# Fitting a minibinder to a Legionella hemerythrin domain protein

The surface this binder covers, on a hemerythrin domain-containing protein from Legionella, is mostly helical. It combines stretches near the two ends of the target chain, with a few hydrophobic side chains among many charged and polar ones. The 70-residue minibinder meets it with helices 2 and 3 and the loop between them. Every structure and change in binding described here is a prediction, and none has been measured.

Target sequence: MDIYDYLKKDHRKVSDLFKQFADAKTHERKKEIIDFLAQELLVHARSEQDTFYKLLESFNESKEEVLHGRKEHQDIEKQLKEVMNSMDSMADLEKKVQKLKEIVEHHVDEEESEIFDQAKDVLSEEDAYMIKEQMHDRKVQYYQNINI

Starting binder: MTIEEILKEIFKKMTLEEIAALLKMLQAAMRSRKGSGISSAAKIITNIYELLIDQFIEQDKEEKKELEKQ

Predicted structure:
């Protein structure tokens, strides 16, 4: 599995967790899903920034789109804090999660189109396999060290 | 059959409540290793956690399908 398939798999997982949240009928179930979703989002975003984005920043062709992607990660983390601060009100939680979903979906669409196209222009197939292994190693560390 | 395939078959037989409980236990186990770095045990725990997240999602879809038939 290369970096592109790896990232798409993560994006599918997050999308499925958002749908699971929307479909859940109890406040306790929604809170349970959000705890998992928050961890998956943070681990993905930070491990990606440390590896895939760091590599892409070294190329003039992809640097500007990666800086935009980093900004969207900041917006995701900011909105995630709003979600975690709203856990005691189901109505507030649902509203904050819908906003988070919109920010995440916009970021995913840009990443899988613009950033992937630019990455394929500057990275070899070997680079795509190598950077996936590095990202996975960073995830292992972030699962141990992430605070939500 | 791989270890991964064996684990997936075991997880398919678990309830959503059991899967969620095991996920919470694995989260605690990973967080208790804060600062330990990367080891074979850390990689194994992470891979099991990711399989279980996948089953958490799938089990929810299957339970909703069963409810819609009622």
């Amino acid at each position: 599995m290369d970096i592109y398939d790896y990232l798409k798999k993560d994006h599918r997982k997050v999308s499925d967790l958002f749908k699971q949240f929307a479909d859940a009928k109890t406040h306790e179930r929604k809170k349970e899903i959000i705890d998992f979703l928050a961890q998956e989002l943070l681990v993905h975003a930070r491990s990606e920034q440390d590896t895939f984005y760091k590599l892409l920043e070294s190329f003039n062709e992809s640097k500007e789109e990666v800086l935009h992607g980093r900004k969207e990660h900041q917006d995701i983390e900011k909105q995630l804090k709003e979600v975690m601060n709203s856990m005691d009100s189901m109505a507030d939680l649902e509203k904050k999660v819908q906003k988070l979903k919109e920010i995440v979906e916009h970021h995913v669409d840009e990443e899988e189109s613009e950033i992937f196209d630019q990455a394929k222009d500057v990275l070899s197939e070997e680079d795509a396999y190598m950077i996936k292994e590095q990202m996975h190693d960073r995830k292992v560390q972030y699962y141990q060290n992430i605070n939500i | 059959m791989t270890i991964e395939e064996i684990l997936k078959e075991i997880f398919k037989k678990m309830t959503l409540e059991e899967i969620a409980a095991l996920l919470k236990m694995l989260q605690a186990a990973m967080r208790s290793r804060k600062g330990s770095g990367i080891s074979s045990a850390a990689k194994i725990i992470t891979n099991i956690y990711e399989l279980l997240i996948d089953q958490f999602i799938e089990q929810d879809k299957e339970e909703k399908k069963e409810l819609e038939k009622q």

Each step makes one or more replacements in the binder and is compared with the baseline, the best design up to that point.

## Around the edges of the interface

Met30Ile + Lys64Ile is predicted to be very damaging. The binder's Met30 rests on the target's Tyr143, and its Lys64 on the target's Asp23. After the change the binder sits differently: Ile30 has no stable partner, while Ile64 meets the target's Arg70, Lys71 and Gln74. Either replacement could be behind the shift, and neither is kept.

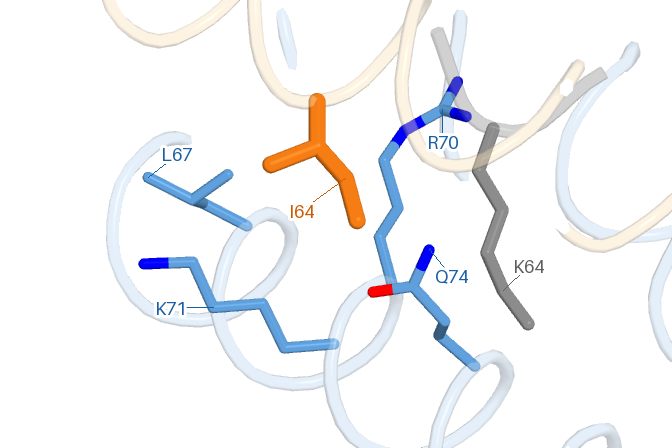
Lys64Ile near the target's Arg70, Lys71 and Gln74, with the old binder laid onto the new pose, the old side chain gray, the new one orange and target residues blue. Dashes in these pictures mark polar contacts in a single prediction; only those that persist from model to model count as bonds in the text.

Ile38Ala is predicted to weaken binding. In the binder's loop, Ile38 lies against the target's Asp137 and Gln141. Alanine touches Asp137 and Val140 instead, and although the binder's Ser36 gains a hydrogen bond, its Gly35 loses a backbone one to the target's Asn145. The larger side chain may help seat the loop.

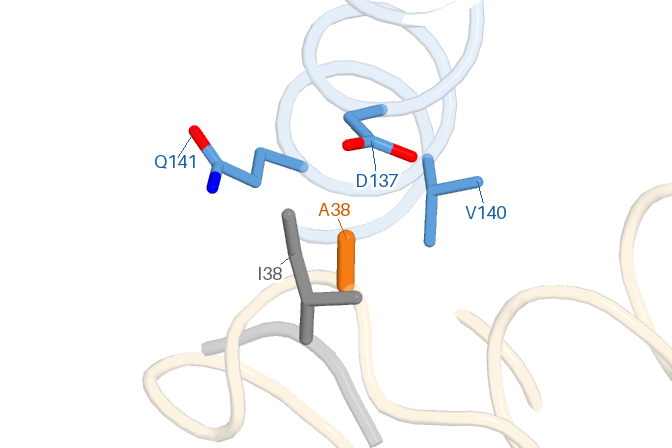
Ile38Ala beside the target's Asp137, Val140 and Gln141.

Glu17Lys + Glu50Gln brings a predicted gain and becomes the baseline. Binder position 17 has no lasting target contact in either form. On helix 3, Glu50 gives up a salt bridge to the target's Lys139, and glutamine only grazes His136, Lys139 and Tyr143. The contacts do not explain the gain. The pair makes the binder more positive, which might matter, but neither replacement is tested alone.

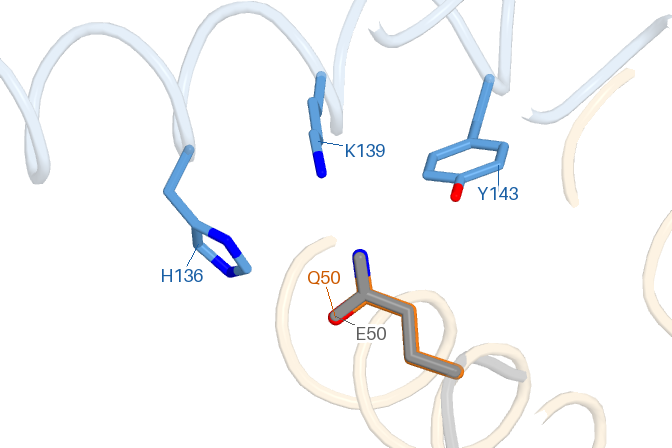
Glu50Gln beside the target's His136, Lys139 and Tyr143.

## Helix 2 near the target's Arg29

With Leu16Lys, the design is predicted to bind much more weakly. The binder's Leu16 only brushes the target's Arg29, but lysine brings a positive charge close to that arginine, so repulsion is a likely cause. The binder's Lys24 also comes off the target's Phe36.

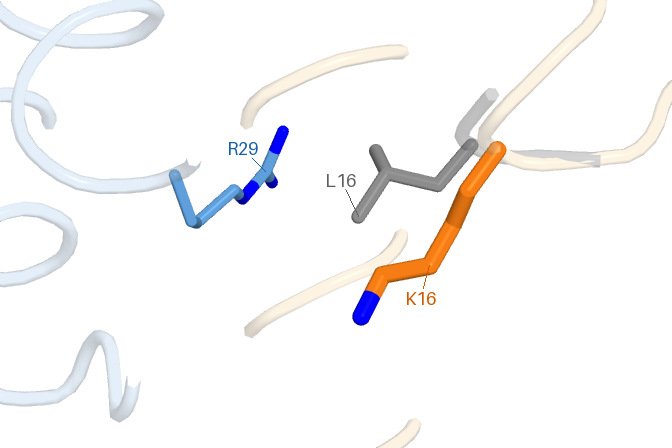
Leu16Lys next to the target's Arg29.

Leu16Lys + Ala20Lys + Lys34Arg gives a large predicted loss. Both new lysines sit near the target's Arg29, although Lys20 also forms a salt bridge with the target's Glu32. In the binder's loop, Arg34 keeps the contact with the target's Asn145 and adds a hydrogen bond to the backbone of Ile146. These additions do not rescue Leu16Lys, and their separate effects are unknown.

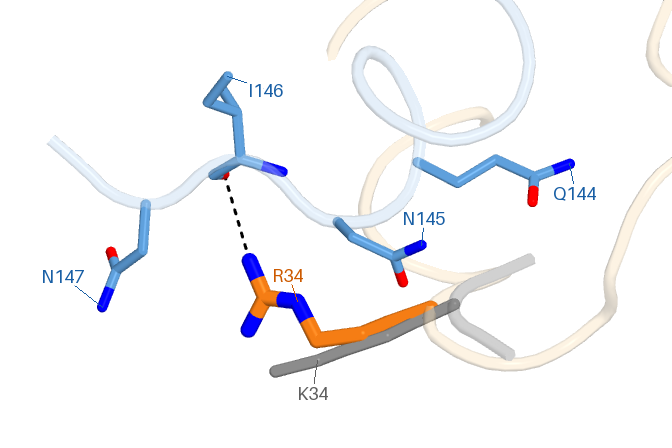
Lys34Arg among the target's Gln144, Asn145, Ile146 and Asn147.

## The loop and the helices on either side

Gly37His is predicted to impair binding. The binder's Gly37 makes a backbone hydrogen bond to the target's Gln144, which histidine hardly touches. Glycine can adopt backbone angles that are awkward for other residues, and the loop may need that freedom to place the bond.

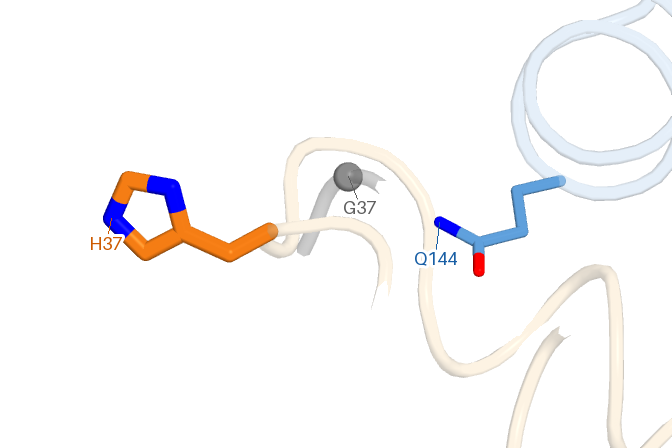
Gly37His beside the target's Gln144.

Arg31Gln + Gln50Ala is predicted to be damaging. On helix 2, Arg31 hydrogen-bonds to the target's Gln39, whereas the shorter glutamine only skims it and the area around Tyr143. Ala50 gives up even the light contacts of Gln50. The missing hydrogen bond is a plausible cause, though either replacement could contribute.

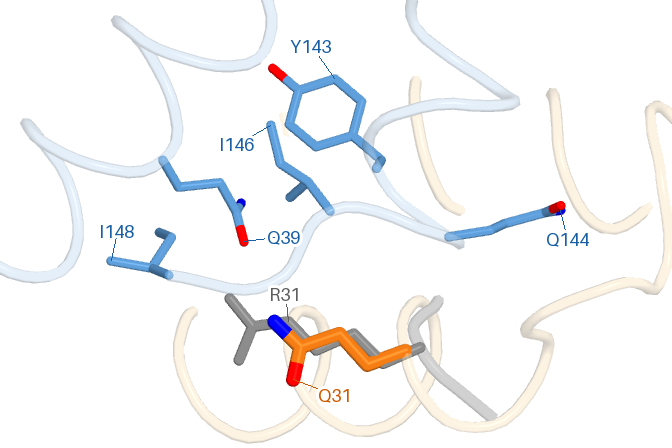
Arg31Gln near the target's Gln39, Tyr143, Gln144 and Ile146.

For Ala20Phe + Arg33His, the predicted loss is large. Phenylalanine turns alanine's faint contact with the target's Glu32 and Phe36 into real packing, but the binder's Lys24 switches its salt bridge from Glu32 to the target's Asp35. Meanwhile, His33 loses most of arginine's contact with the target's Gln144, and the binder's Phe56 leaves the target's Leu17 and Ile33. Crowding at position 20, the shorter reach at 33, or both may be responsible.

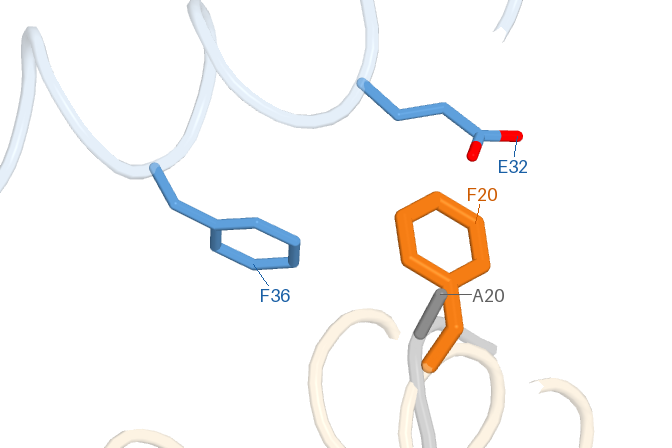
Ala20Phe against the target's Glu32 and Phe36.

Arg31Lys + Lys34Trp + Gln50Lys is predicted to weaken binding sharply. Lys31 keeps arginine's charge but not its hydrogen bond to the target's Gln39. Trp34 leaves the target's Asn145, as does the backbone hydrogen bond from the binder's Gly35, and Lys50 puts a positive charge beside the target's Lys139. Any of these could account for some of the loss.

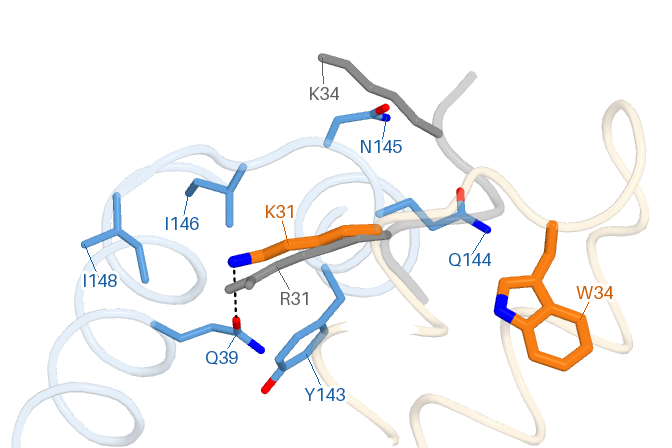
Arg31Lys and Lys34Trp near the target's Gln39, Gln144 and Asn145.

Arg31Tyr + Lys34Gln + Gly37Thr is predicted to bind far more weakly than the baseline. Tyr31 trades the hydrogen bond to the target's Gln39 for packing on Ile146 and Asn147. Gln34 and Thr37 make only glancing contacts, and the loop loses its backbone hydrogen bonds to the target's Gln144 and Asn145. The new packing seems a poor substitute for these polar links.

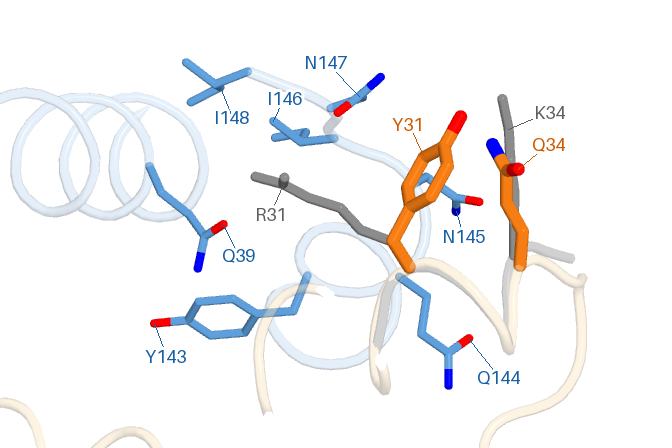
Arg31Tyr and Lys34Gln near the target's Gln39, Gln144, Asn145, Ile146 and Asn147.

## Along helix 3

Ile53Phe is predicted to strengthen binding. The binder's Ile53 lies against the target's Lys13 and Phe36, and phenylalanine keeps these contacts while reaching Leu17 and Glu40. The broad nonpolar ring probably fills this space better, even though the binder's Phe56 loses touch with the target's Leu17 and Ile33. Phe53 joins the baseline.

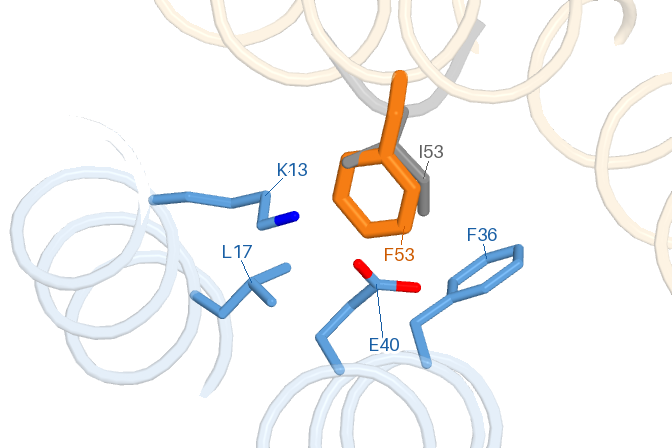
Ile53Phe among the target's Lys13, Leu17, Phe36 and Glu40.

Lys61Phe is predicted to impair binding severely. The binder's Lys61 forms a salt bridge with the target's Asp16, and in this setting the phenylalanine finds no consistent partner. The salt bridge between the binder's Lys24 and the target's Glu32 also goes. The likely cost is surrendering charge pairs with no packing in return.

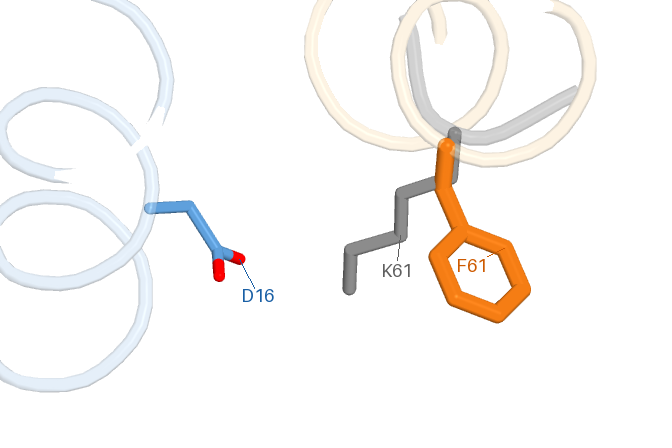
Lys61Phe near the target's Asp16.

A large predicted loss follows Gly37Thr + Tyr49His. Thr37 again lacks glycine's backbone hydrogen bond to the target's Gln144. On helix 3, Tyr49 rests on the target's Tyr143 and hydrogen-bonds to Gln39 and Glu40. Histidine keeps only the packing, presumably because it cannot reach as far as the tyrosine hydroxyl. The step does not separate the two effects.

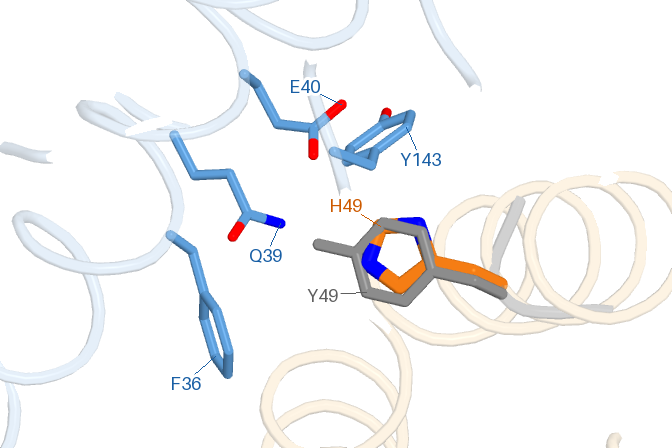
Tyr49His among the target's Phe36, Gln39, Glu40 and Tyr143.

Lys43Pro + Phe53Tyr + Phe56Ile is predicted to be highly damaging. In the baseline, the binder's Lys43 pairs with the target's Asp137, and both phenylalanines lie on the target's Phe36. The variant yields no reliable placement on the target, so its contacts cannot be read. Proline could disturb helix 3, a hydroxyl might not suit position 53, and isoleucine offers less surface at 56, but these remain guesses.

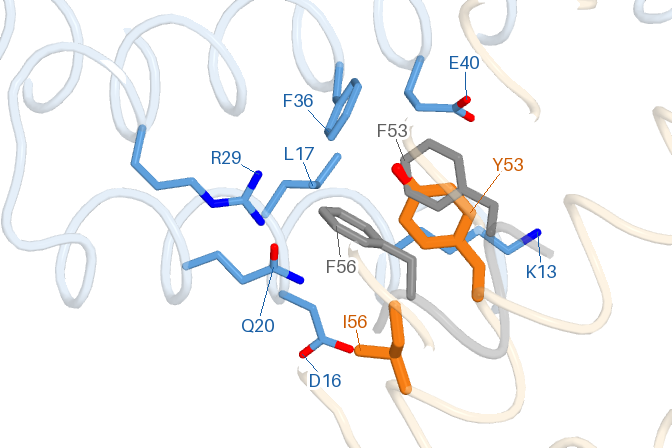
Phe53Tyr and Phe56Ile with the target's Lys13, Leu17, Phe36 and Glu40.

Asp60Gly + Lys61Phe + Lys64Gln is predicted to improve binding, and all three pass into the baseline. Gly60 retains little of aspartate's contact with the target's Gln20, while Phe61 now settles against the target's Asp16, Lys19 and Gln20. Gln64 still touches the target's Asp23, shedding both the salt bridge to it and a like-charge encounter with Lys19. Since Lys61Phe alone is predicted to be very damaging, its neighbours evidently matter. Perhaps they give the ring room or let the helix shift.

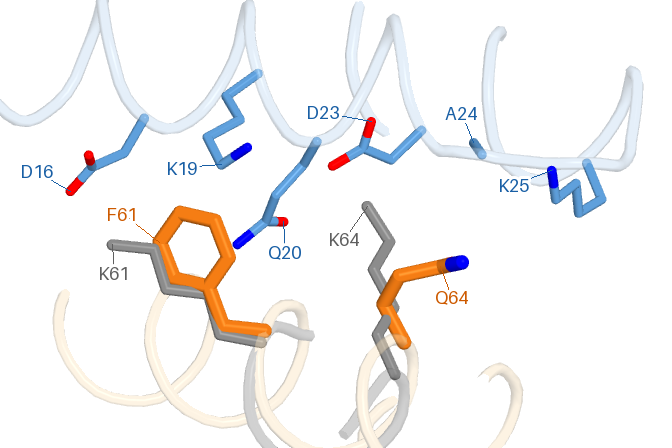
Lys64Gln and Lys61Phe by the target's Asp16, Lys19, Gln20 and Asp23, with the old binder laid onto the new pose.

Ile57Phe produces a steep predicted loss. The binder's Ile57 fits against the target's Lys13, Asp16 and Leu17. Phenylalanine keeps Leu17 and a backbone hydrogen bond to Gln20, against which it now packs, but leaves Lys13 and Asp16. Helix 2 also loses contacts with the target's Arg29 and Phe36, suggesting that the ring is too bulky and nudges the binder out of place.

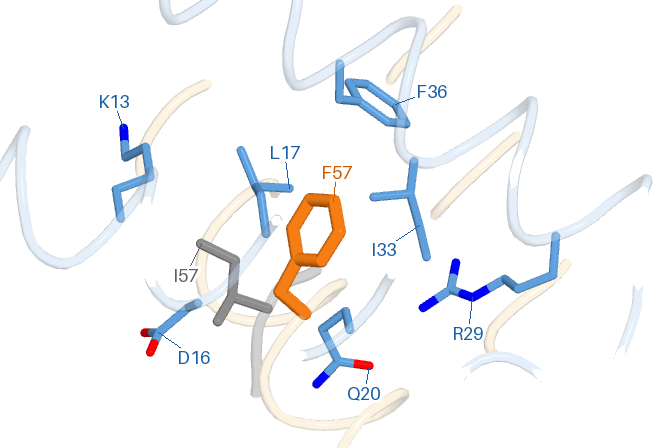
Ile57Phe near the target's Lys13, Asp16, Leu17 and Gln20.

## Helix 2 over the target's Phe36

Gln27Glu is predicted to be tolerated, with essentially no change, and the baseline keeps glutamine. The binder's Gln27 lies on the target's Phe36 and Gln39. Glutamate leaves Phe36 and hydrogen-bonds to Gln39, while the binder's Tyr49 loses its bond to the target's Glu40. The gains and losses may simply cancel.

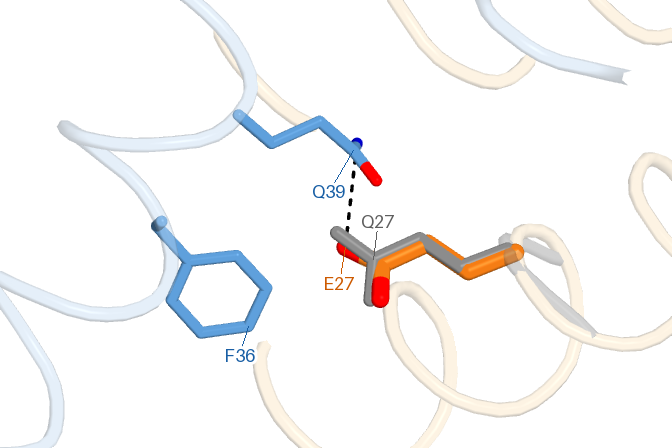
Gln27Glu beside the target's Phe36 and Gln39.

Leu23Trp is predicted to bind more weakly. Like leucine, tryptophan rests on the target's Phe36, and it also extends to Gln39. However, the binder's Gln27 leaves Phe36 as it gains a hydrogen bond to Gln39, and the binder's Asp54 loses a salt bridge to the target's Lys9. The large ring may displace more than it adds.

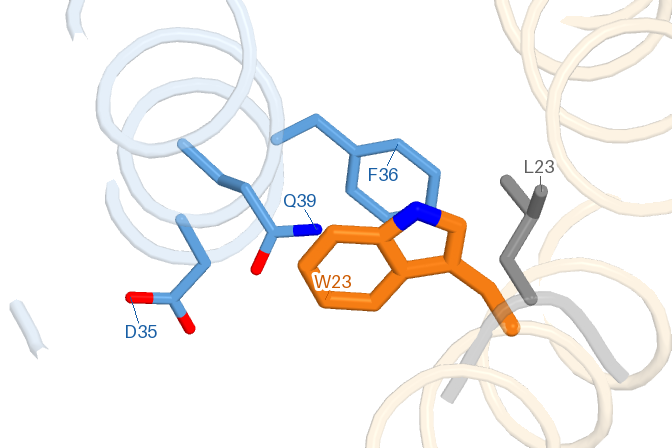
Leu23Trp by the target's Asp35, Phe36 and Gln39.

## What the target wants from a binder

The best design carries Glu17Lys + Glu50Gln + Ile53Phe + Asp60Gly + Lys61Phe + Lys64Gln. It is predicted to bind much more tightly than the starting binder, with a confidently modelled interface.

Final binder: MTIEEILKEIFKKMTLKEIAALLKMLQAAMRSRKGSGISSAAKIITNIYQLLFDQFIEQGFEEQKELEKQ

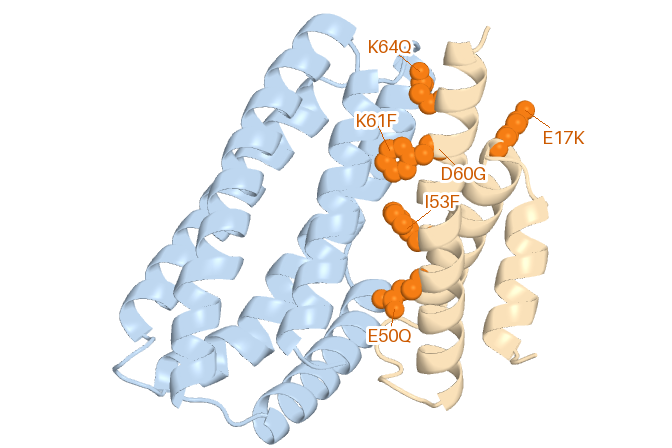
The whole final complex, with the target pale blue, the binder pale orange and the side chains that differ from the start as orange spheres.

The predictions favor a closely fitted nonpolar centre over the target's Leu17 and Phe36, built from the binder's Leu23, Phe53, Phe56 and Ile57. Extra bulk is predicted to be advantageous at 53, but damaging at 23 and 57. Phenylalanine at 61 is favored only in the company of Gly60 and Gln64.

Around that centre, the favored designs keep long polar side chains: the binder's Arg31 reaching the target's Gln39, Tyr49 reaching Gln39 and Glu40, and Lys43 pairing with Asp137. They also keep Met30 on the target's Tyr143, though these positions are changed only alongside others. In the binder's loop, the predictions favor Gly37 and Ile38, with backbone hydrogen bonds to the target's Gln144 and Asn145 intact. Position 27 accepts glutamine or glutamate.

The predictions argue against positive charge beside the target's Arg29, especially at binder position 16, and less conclusively beside its Lys139. Above all, they disfavor replacements that add a local contact while unseating the contacts around it.